How does a small helical protein hold on to a surface where leucines and an aromatic ring lie among charged and polar side chains? It has to cover the greasy parts without leaving a buried polar group short of a partner. That is the problem posed by this site on a DUF6086 family protein from Streptomyces.

The target sequence: MSCFFRLEGEDVWNPSNFVARLFIEEARTLARLLEVESGIGDIVDDECELSTKEFLNFTIALAERHWNTNNPTLKDLLAAVTGINCVLLDRVGQDFSGLDSECRDFWRHRMHAISRGMPQG

The starting design, a 65-residue minibinder with two helices: DEEEEELKMFEDMMALFQEKLAALQIALASGADSPEDEKFMKKLAEYYAEMLKLMEKFLKKFFKN

Folding the sequences together gives this model.
Amino acid sequence: MSCFFRLEGEDVWNPSNFVARLFIEEARTLARLLEVESGIGDIVDDECELSTKEFLNFTIALAERHWNTNNPTLKDLLAAVTGINCVLLDRVGQDFSGLDSECRDFWRHRMHAISRGMPQG
Amino acid sequence: DEEEEELKMFEDMMALFQEKLAALQIALASGADSPEDEKFMKKLAEYYAEMLKLMEKFLKKFFKN
Repeated sequence: MSCFFRLEGEDVWNPSNFVARLFIEEARTLARLLEVESGIGDIVDDECELSTKEFLNFTIALAERHWNTNNPTLKDLLAAVTGINCVLLDRVGQDFSGLDSECRDFWRHRMHAISRGMPQG
Repeated sequence: DEEEEELKMFEDMMALFQEKLAALQIALASGADSPEDEKFMKKLAEYYAEMLKLMEKFLKKFFKN
């Protein structure tokens, strides 16, 4: 069984249920620690709605924390969720203007590799 | 067959969480981090530790051994 993540009415990612649950729990935990809303809704009928405003704000917070930490372990853990979020938002045309240009370029470069493992359905 | 595949996927997730927790514990032991990073990593380690406990209980209850 698989789950469809939806953003702005588009199917943006169709992982297995195990991958979806893992992502949701990790992302929600990180949002809580960053003190922002995740924008991640409940799974209903194998679909998970993402609220664009909150999900973008969450992703910006992730990217900024990743950019500003010097701890390589924390960078790696933040990067995993940040990369996925960036791919999902890019698929609906978000431009990440809320990030510094260097940080934005960093994620644009990495999104190509990350997106290859992320089927849209 | 499907139960064996689900068990392996579950065990692989546990191993992944164990690796993440171990990496955080090593990083915290270094003591070279900012207070904000130390607090963040401690809370994240608590999350992985709690999830591993829940996953272990679930494994024993539903998959045996």

Nothing here is measured: all structures and outcomes are computed predictions. Each trial changes the best binder so far, called the template, and is compared with it.

Trial 1. What happens with K20R/F40V/L44Y/Y47F, spread over both helices?

Result: The variant ranks far worse, and no reliable pose emerges. In the template, F40 lies among target L30, L33, L34, R65, L74 and L78, with the binder's L44 next door against target L30, L33 and L77. Shrinking one while enlarging the other may spoil the fit, but no single change can be blamed.

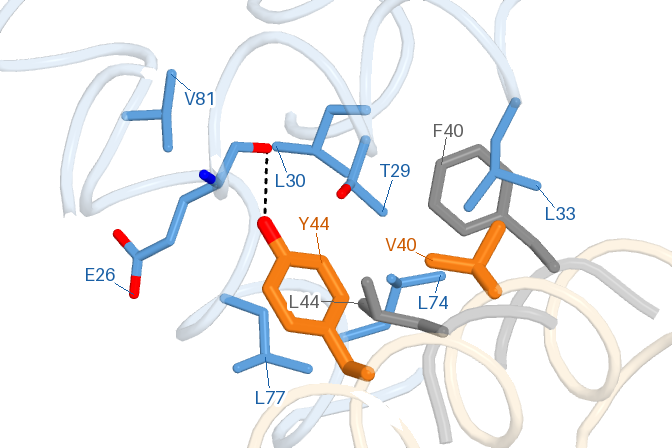
F40V/L44Y near target L30, L33, L74 and L77, with old side chains gray, new ones orange and target residues blue. In every panel, a dashed line is a polar contact in that particular model; some don't hold up in repeat predictions, and the text doesn't count them.

Trial 2. What does F10V do in the first helix?

Result: It is predicted to weaken binding. F10 has no steady partner on the target, whereas valine reaches target F18, and the binder's Y47 picks up target E25. These added contacts do not explain the loss.

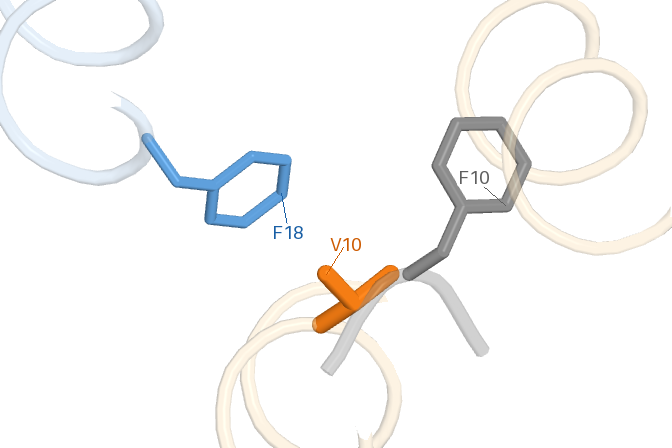
F10V beside target F18.

Trial 3. And Y48V, in the second helix?

Result: This comes out far behind in the prediction, with no dependable placement. Y48 rests against target E26 and hydrogen-bonds to it. Valine has neither the reach nor the hydroxyl, so either or both probably matter.

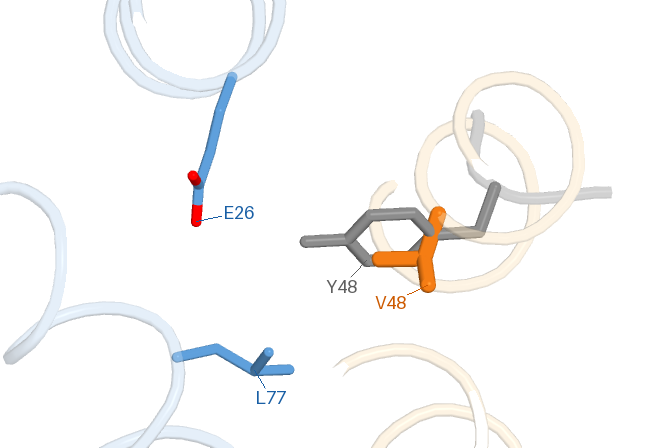
Y48V with target E26 and L77.

Trial 4. How does D37T fare, early in the second helix?

Result: The ranking is about level, and the template stays. D37 forms a salt bridge with target R65, hydrogen-bonds to target T69 and meets target L74. Threonine only grazes target R65, N71 and L74, and the binder's E36 loses its backbone hydrogen bond to R65, while Y47 gains target E25. This polar network seems dispensable.

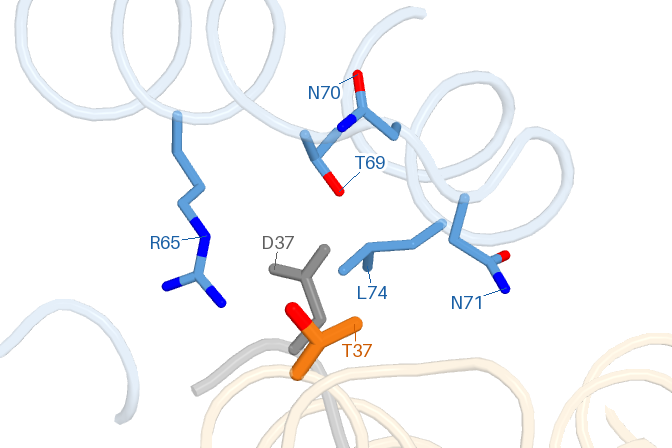
D37T with target R65, T69, N71 and L74.

Trial 5. What about K20R/F40M/K43H/L54K?

Result: The set ranks worse, and its pose is uncertain. In the template, K20 forms a salt bridge with target E26, K43 leans on target L33, and L54 has no steady target contact. With F40 also replaced, the cause cannot be singled out.

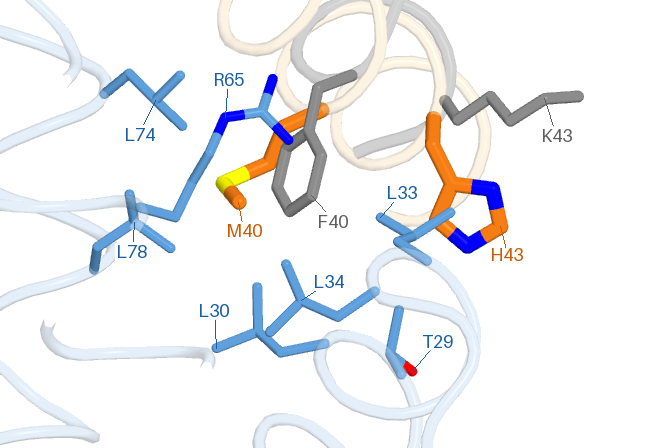
F40M/K43H laid onto the template's pose, near target L30, L33, L34 and L74.

Trial 6. Where does M9E/L24H/L44M/Y48E land?

Result: Far behind in the prediction, without a trustworthy pose. M9 originally touches target F18, and L24 covers target T73 and L77. Glutamate at 48 would replace a hydrogen-bond donor with a like charge beside target E26, a plausible cost that this trial does not isolate.

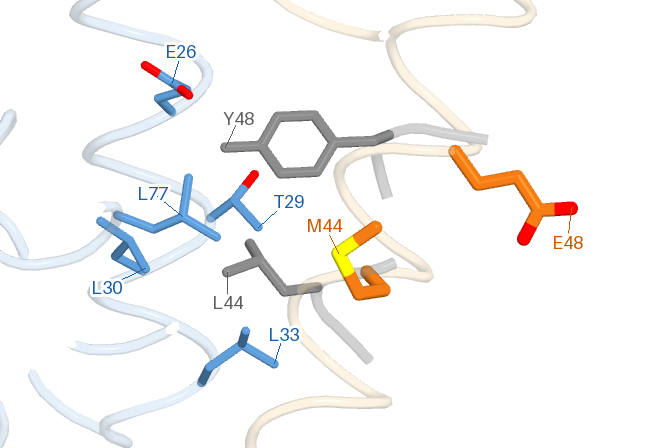
L44M/Y48E laid onto the template's pose, near target E26, L30, L33 and L77.

Trial 7. What follows from E6Y/F17L/F40Y/K43R?

Result: Binding is predicted to diminish sharply, and the pose is unresolved. The template sets E6 against target F18 and F17 against target L22. Tyrosine at 40 might force a hydroxyl among the target's leucines, though the other changes could equally be responsible.

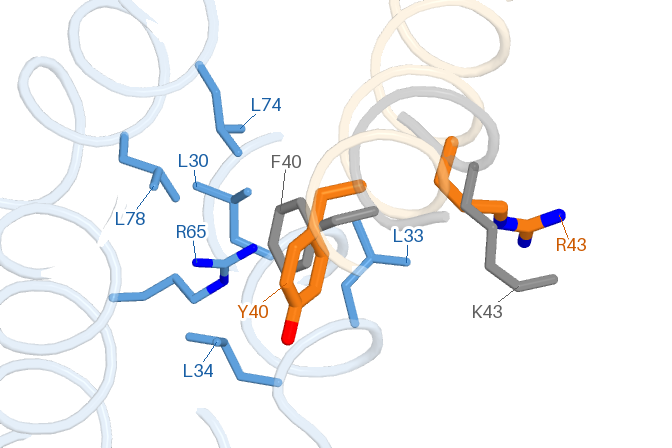
F40Y/K43R near target L30, L33, L34 and R65.

Trial 8. How about A23V/F40T/L44N/Y47K?

Result: It ranks far worse and finds no convincing position. A23 only brushes target T73, while Y47 lies along target E26 and T29. Threonine and asparagine would offer small polar groups where F40 and L44 cover leucines, probably a poor exchange.

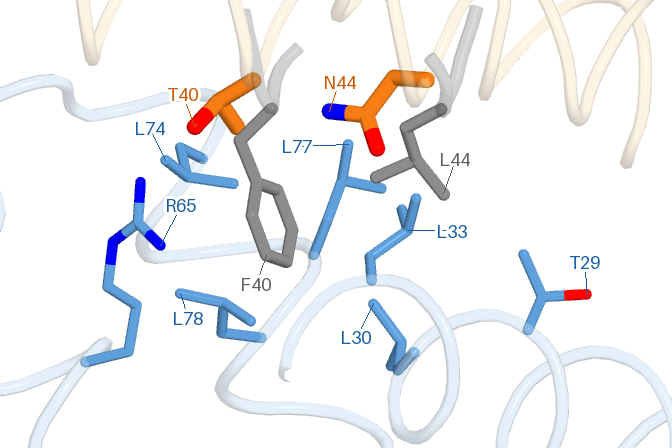
F40T/L44N laid onto the template's pose, near target L30, L33, L74 and L77.

Trial 9. What do we get from F17I/F40G/M41Q/L44F?

Result: A large predicted weakening of binding, with no reliable pose. M41 normally meets target N71 and L74. Glycine at 40 removes a side chain altogether and tends to destabilize helices; a larger residue at 44 evidently does not rescue this combination.

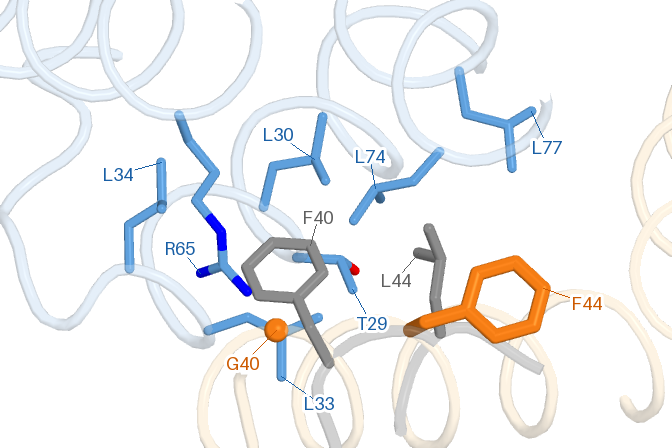
F40G/L44F laid onto the template's pose, near target L30, L33, L34 and L74.

Trial 10. What does M9E do alone, in the first helix?

Result: It is predicted to boost binding greatly, and becomes the template. Methionine's contact with target F18 gives way to a hydrogen bond from target S16 to the glutamate, which may help fix this end of the binder. The binder's F58 and F63 now reach target F18, and Y47 reaches target E25. Meanwhile E36 and F40 let go of target R65, and L44 of target L77, so the gain may reflect a wider resettling. Trial 6 contained this same change, apparently masked by its companions.

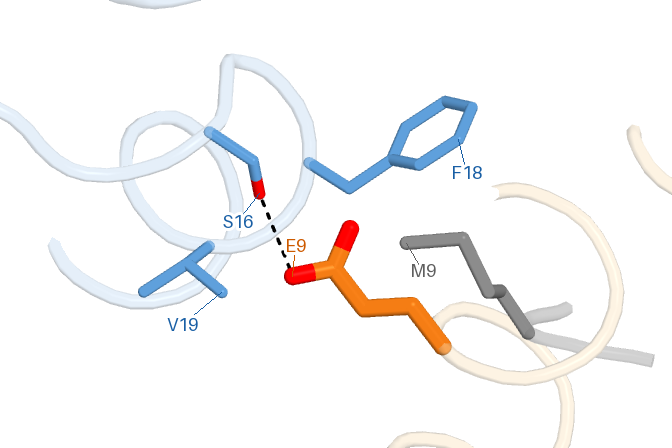
M9E with target S16, F18 and V19.

Trial 11. One turn along, what about M13A?

Result: Predicted binding is essentially unchanged, and the template stands. Methionine touches target L22, whereas alanine touches target F18, from which the binder's E6, F58 and F63 withdraw. Neither a long side chain here nor those contacts appear essential.

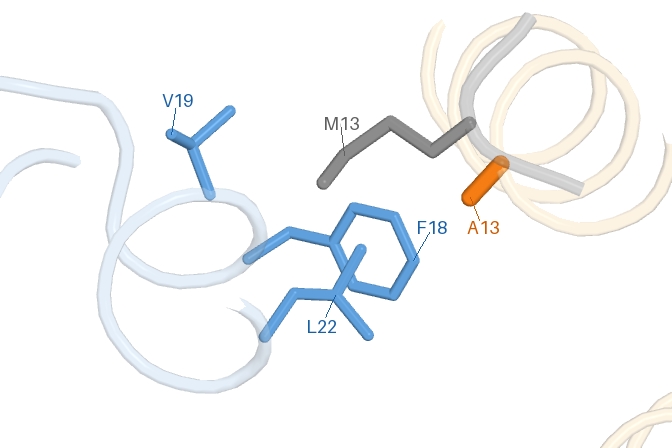
M13A with target F18, V19 and L22.

Trial 12. What is the effect of F40S?

Result: The design ranks far worse. Serine hydrogen-bonds to target R65 and keeps target L74, but abandons target L30, L33, L34 and L78. The binder's E6, F58 and F63 also lose target F18. A hydrogen bond seems poor payment for uncovering this hydrophobic patch.

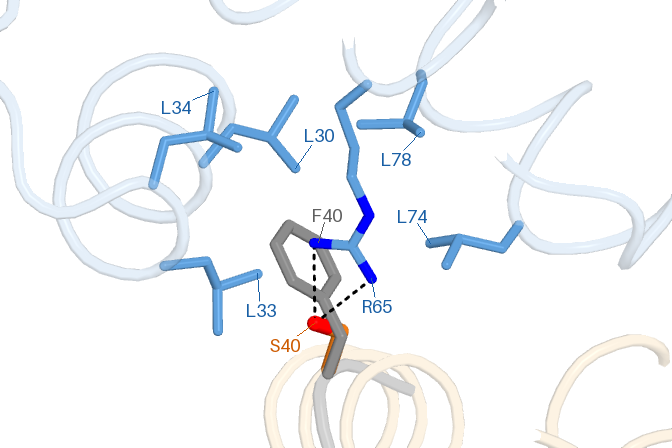
F40S with target L30, L33, L34, R65, L74 and L78.

Trial 13. How does F17Y/F40M/M41L/F63L compare?

Result: It comes out ahead in the prediction and is carried forward as the template. Y17 keeps target L22, and L41 keeps target N71 and L74. M40 covers target L33, L34 and L74, though no longer L30 or L78. L63 loses target F18, as do the binder's E6 and F58, while E36 regains its backbone hydrogen bond to target R65. No change earns the credit alone, but a long, flexible, nonpolar side chain can evidently serve at 40.

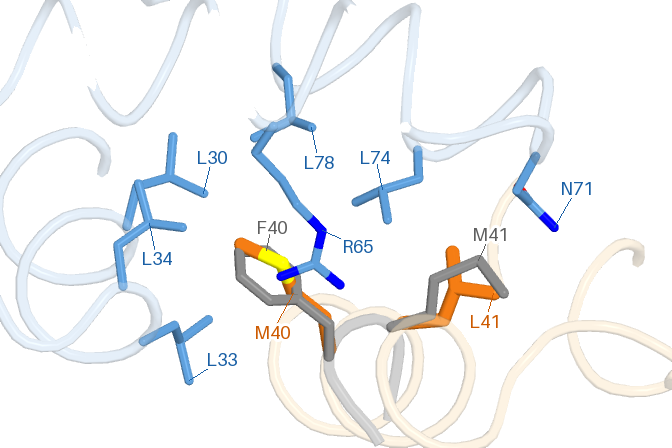
F40M/M41L with target L33, L34, N71 and L74.

Trial 14. What happens with F10I?

Result: The ranking hardly moves, so the template is kept. F10 by now touches target F18, and isoleucine does too. The binder's M55 gains target F18 and M40 gains target R65, with no evident benefit.

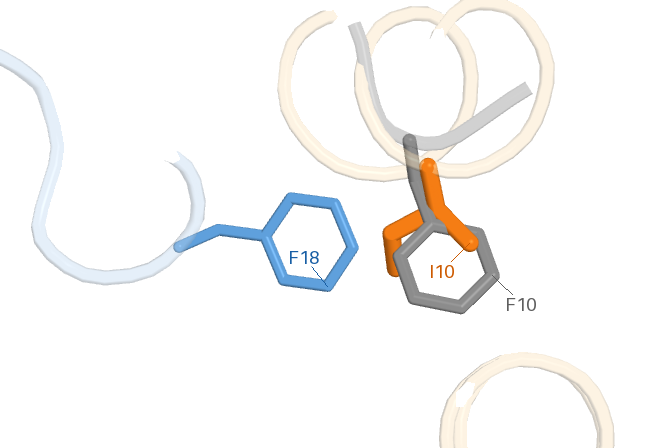
F10I beside target F18.

Trial 15. And F10V, on this template?

Result: It ranks about the same and is not adopted. Valine preserves the contact with target F18, and the binder's M55 joins it. The same change falls behind in trial 2, so its effect appears to depend on the surrounding design.

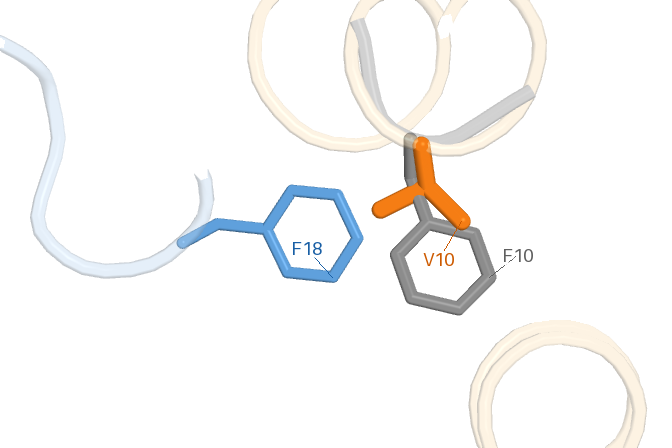
F10V beside target F18.

Trial 16. What does Y17I do, midway along the first helix?

Result: Binding is predicted to weaken. Both side chains meet target L22, but the binder's M55 loses that residue, E9 loses target V19, and E36 loses its bond to target R65. Gains for E6 with target F18, M51 with target L22 and Y47 with the backbone of target E25 do not compensate. A flat ring may seat the helices better than a branched side chain.

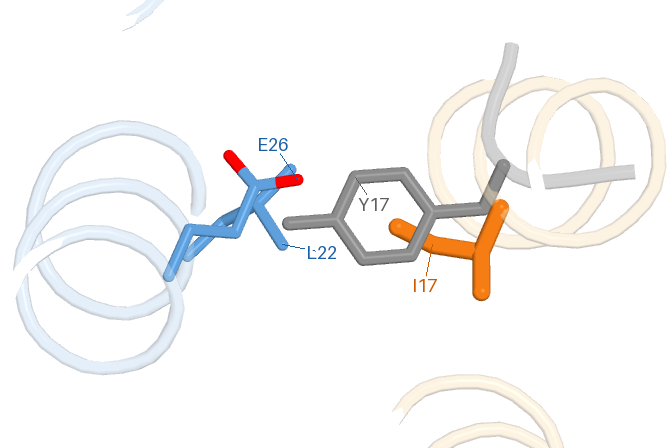
Y17I with target L22 and E26.

Trial 17. Where does L41Y/Y47T/Y48M/M55Y come out, all in the second helix?

Result: Far behind in the prediction, with no settled pose. The template's Y47 hydrogen-bonds to the backbone of target E26, and Y48 also bonds to that residue. Losing both tyrosines is a likely cost, although added bulk at 41, by target L74, or at 55, by target L22, may contribute.

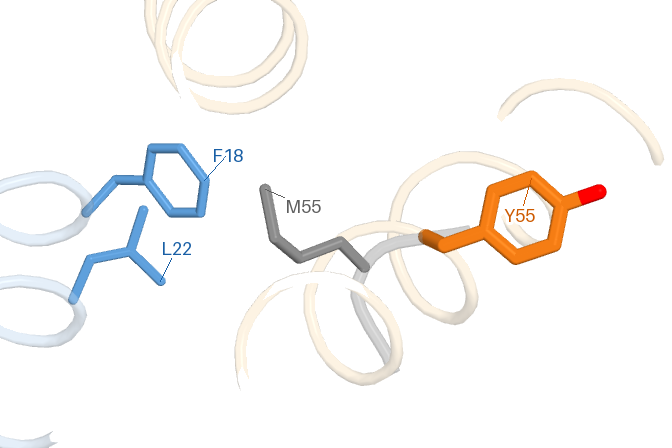
M55Y laid onto the template's pose, near target F18 and L22.

Trial 18. What about F10Y/Y17W/M40A/L44Y?

Result: This ranks far worse, and its placement is unreliable. Rings grow at the positions facing target F18 and L22, alanine probably falls short of the leucines M40 covers, and tyrosine may crowd target L30 and L33. Their separate effects are unknown.

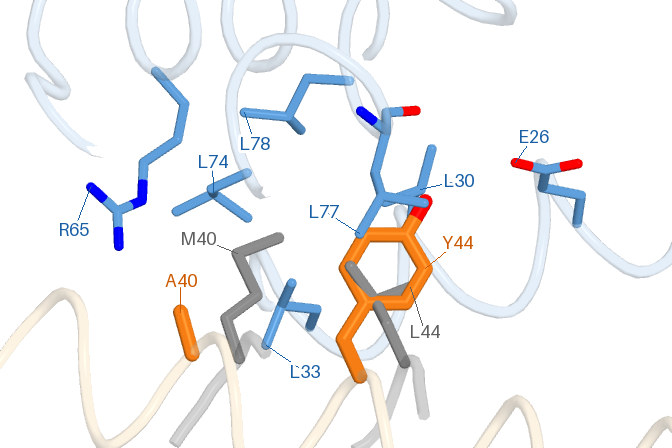
L44Y/M40A near target L30, L33, L74 and L78.

The best design overall comes from trial 13 and carries M9E/F17Y/F40M/M41L/F63L. It ranks far better than the start, and its interface is predicted with confidence.

Its sequence: DEEEEELKEFEDMMALYQEKLAALQIALASGADSPEDEKMLKKLAEYYAEMLKLMEKFLKKFLKN

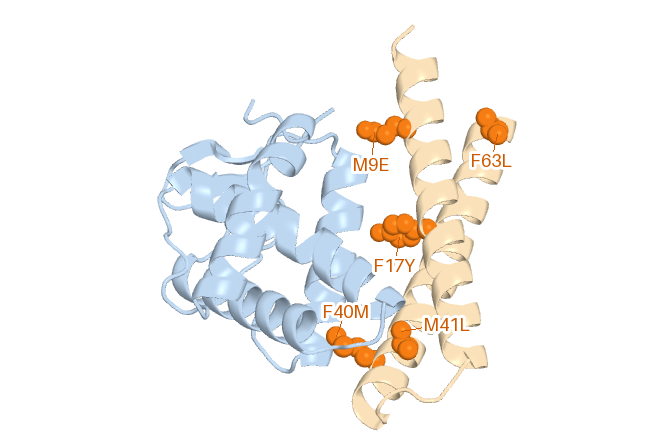
The final complex, with the target pale blue, the binder pale orange and side chains that differ from the start as orange spheres.

What, then, does this target want? The predictions favor a large nonpolar side chain, phenylalanine or methionine, at binder position 40, facing target L33, L34 and L74. They favor tyrosine at 48 to bond with target E26, glutamate at 9 to bond with target S16, and tyrosine over isoleucine at 17, against target L22. Leucines at 24, 41 and 44 extend the hydrophobic cover, and K20 and Y47 also engage target E26, though none of these is tested alone. Positions 13 and 37 look tolerant, as does 10 on the later template. The predictions argue against small or polar residues at 40, against stripping the tyrosine from 48, and against treating an extra contact as proof of a better design.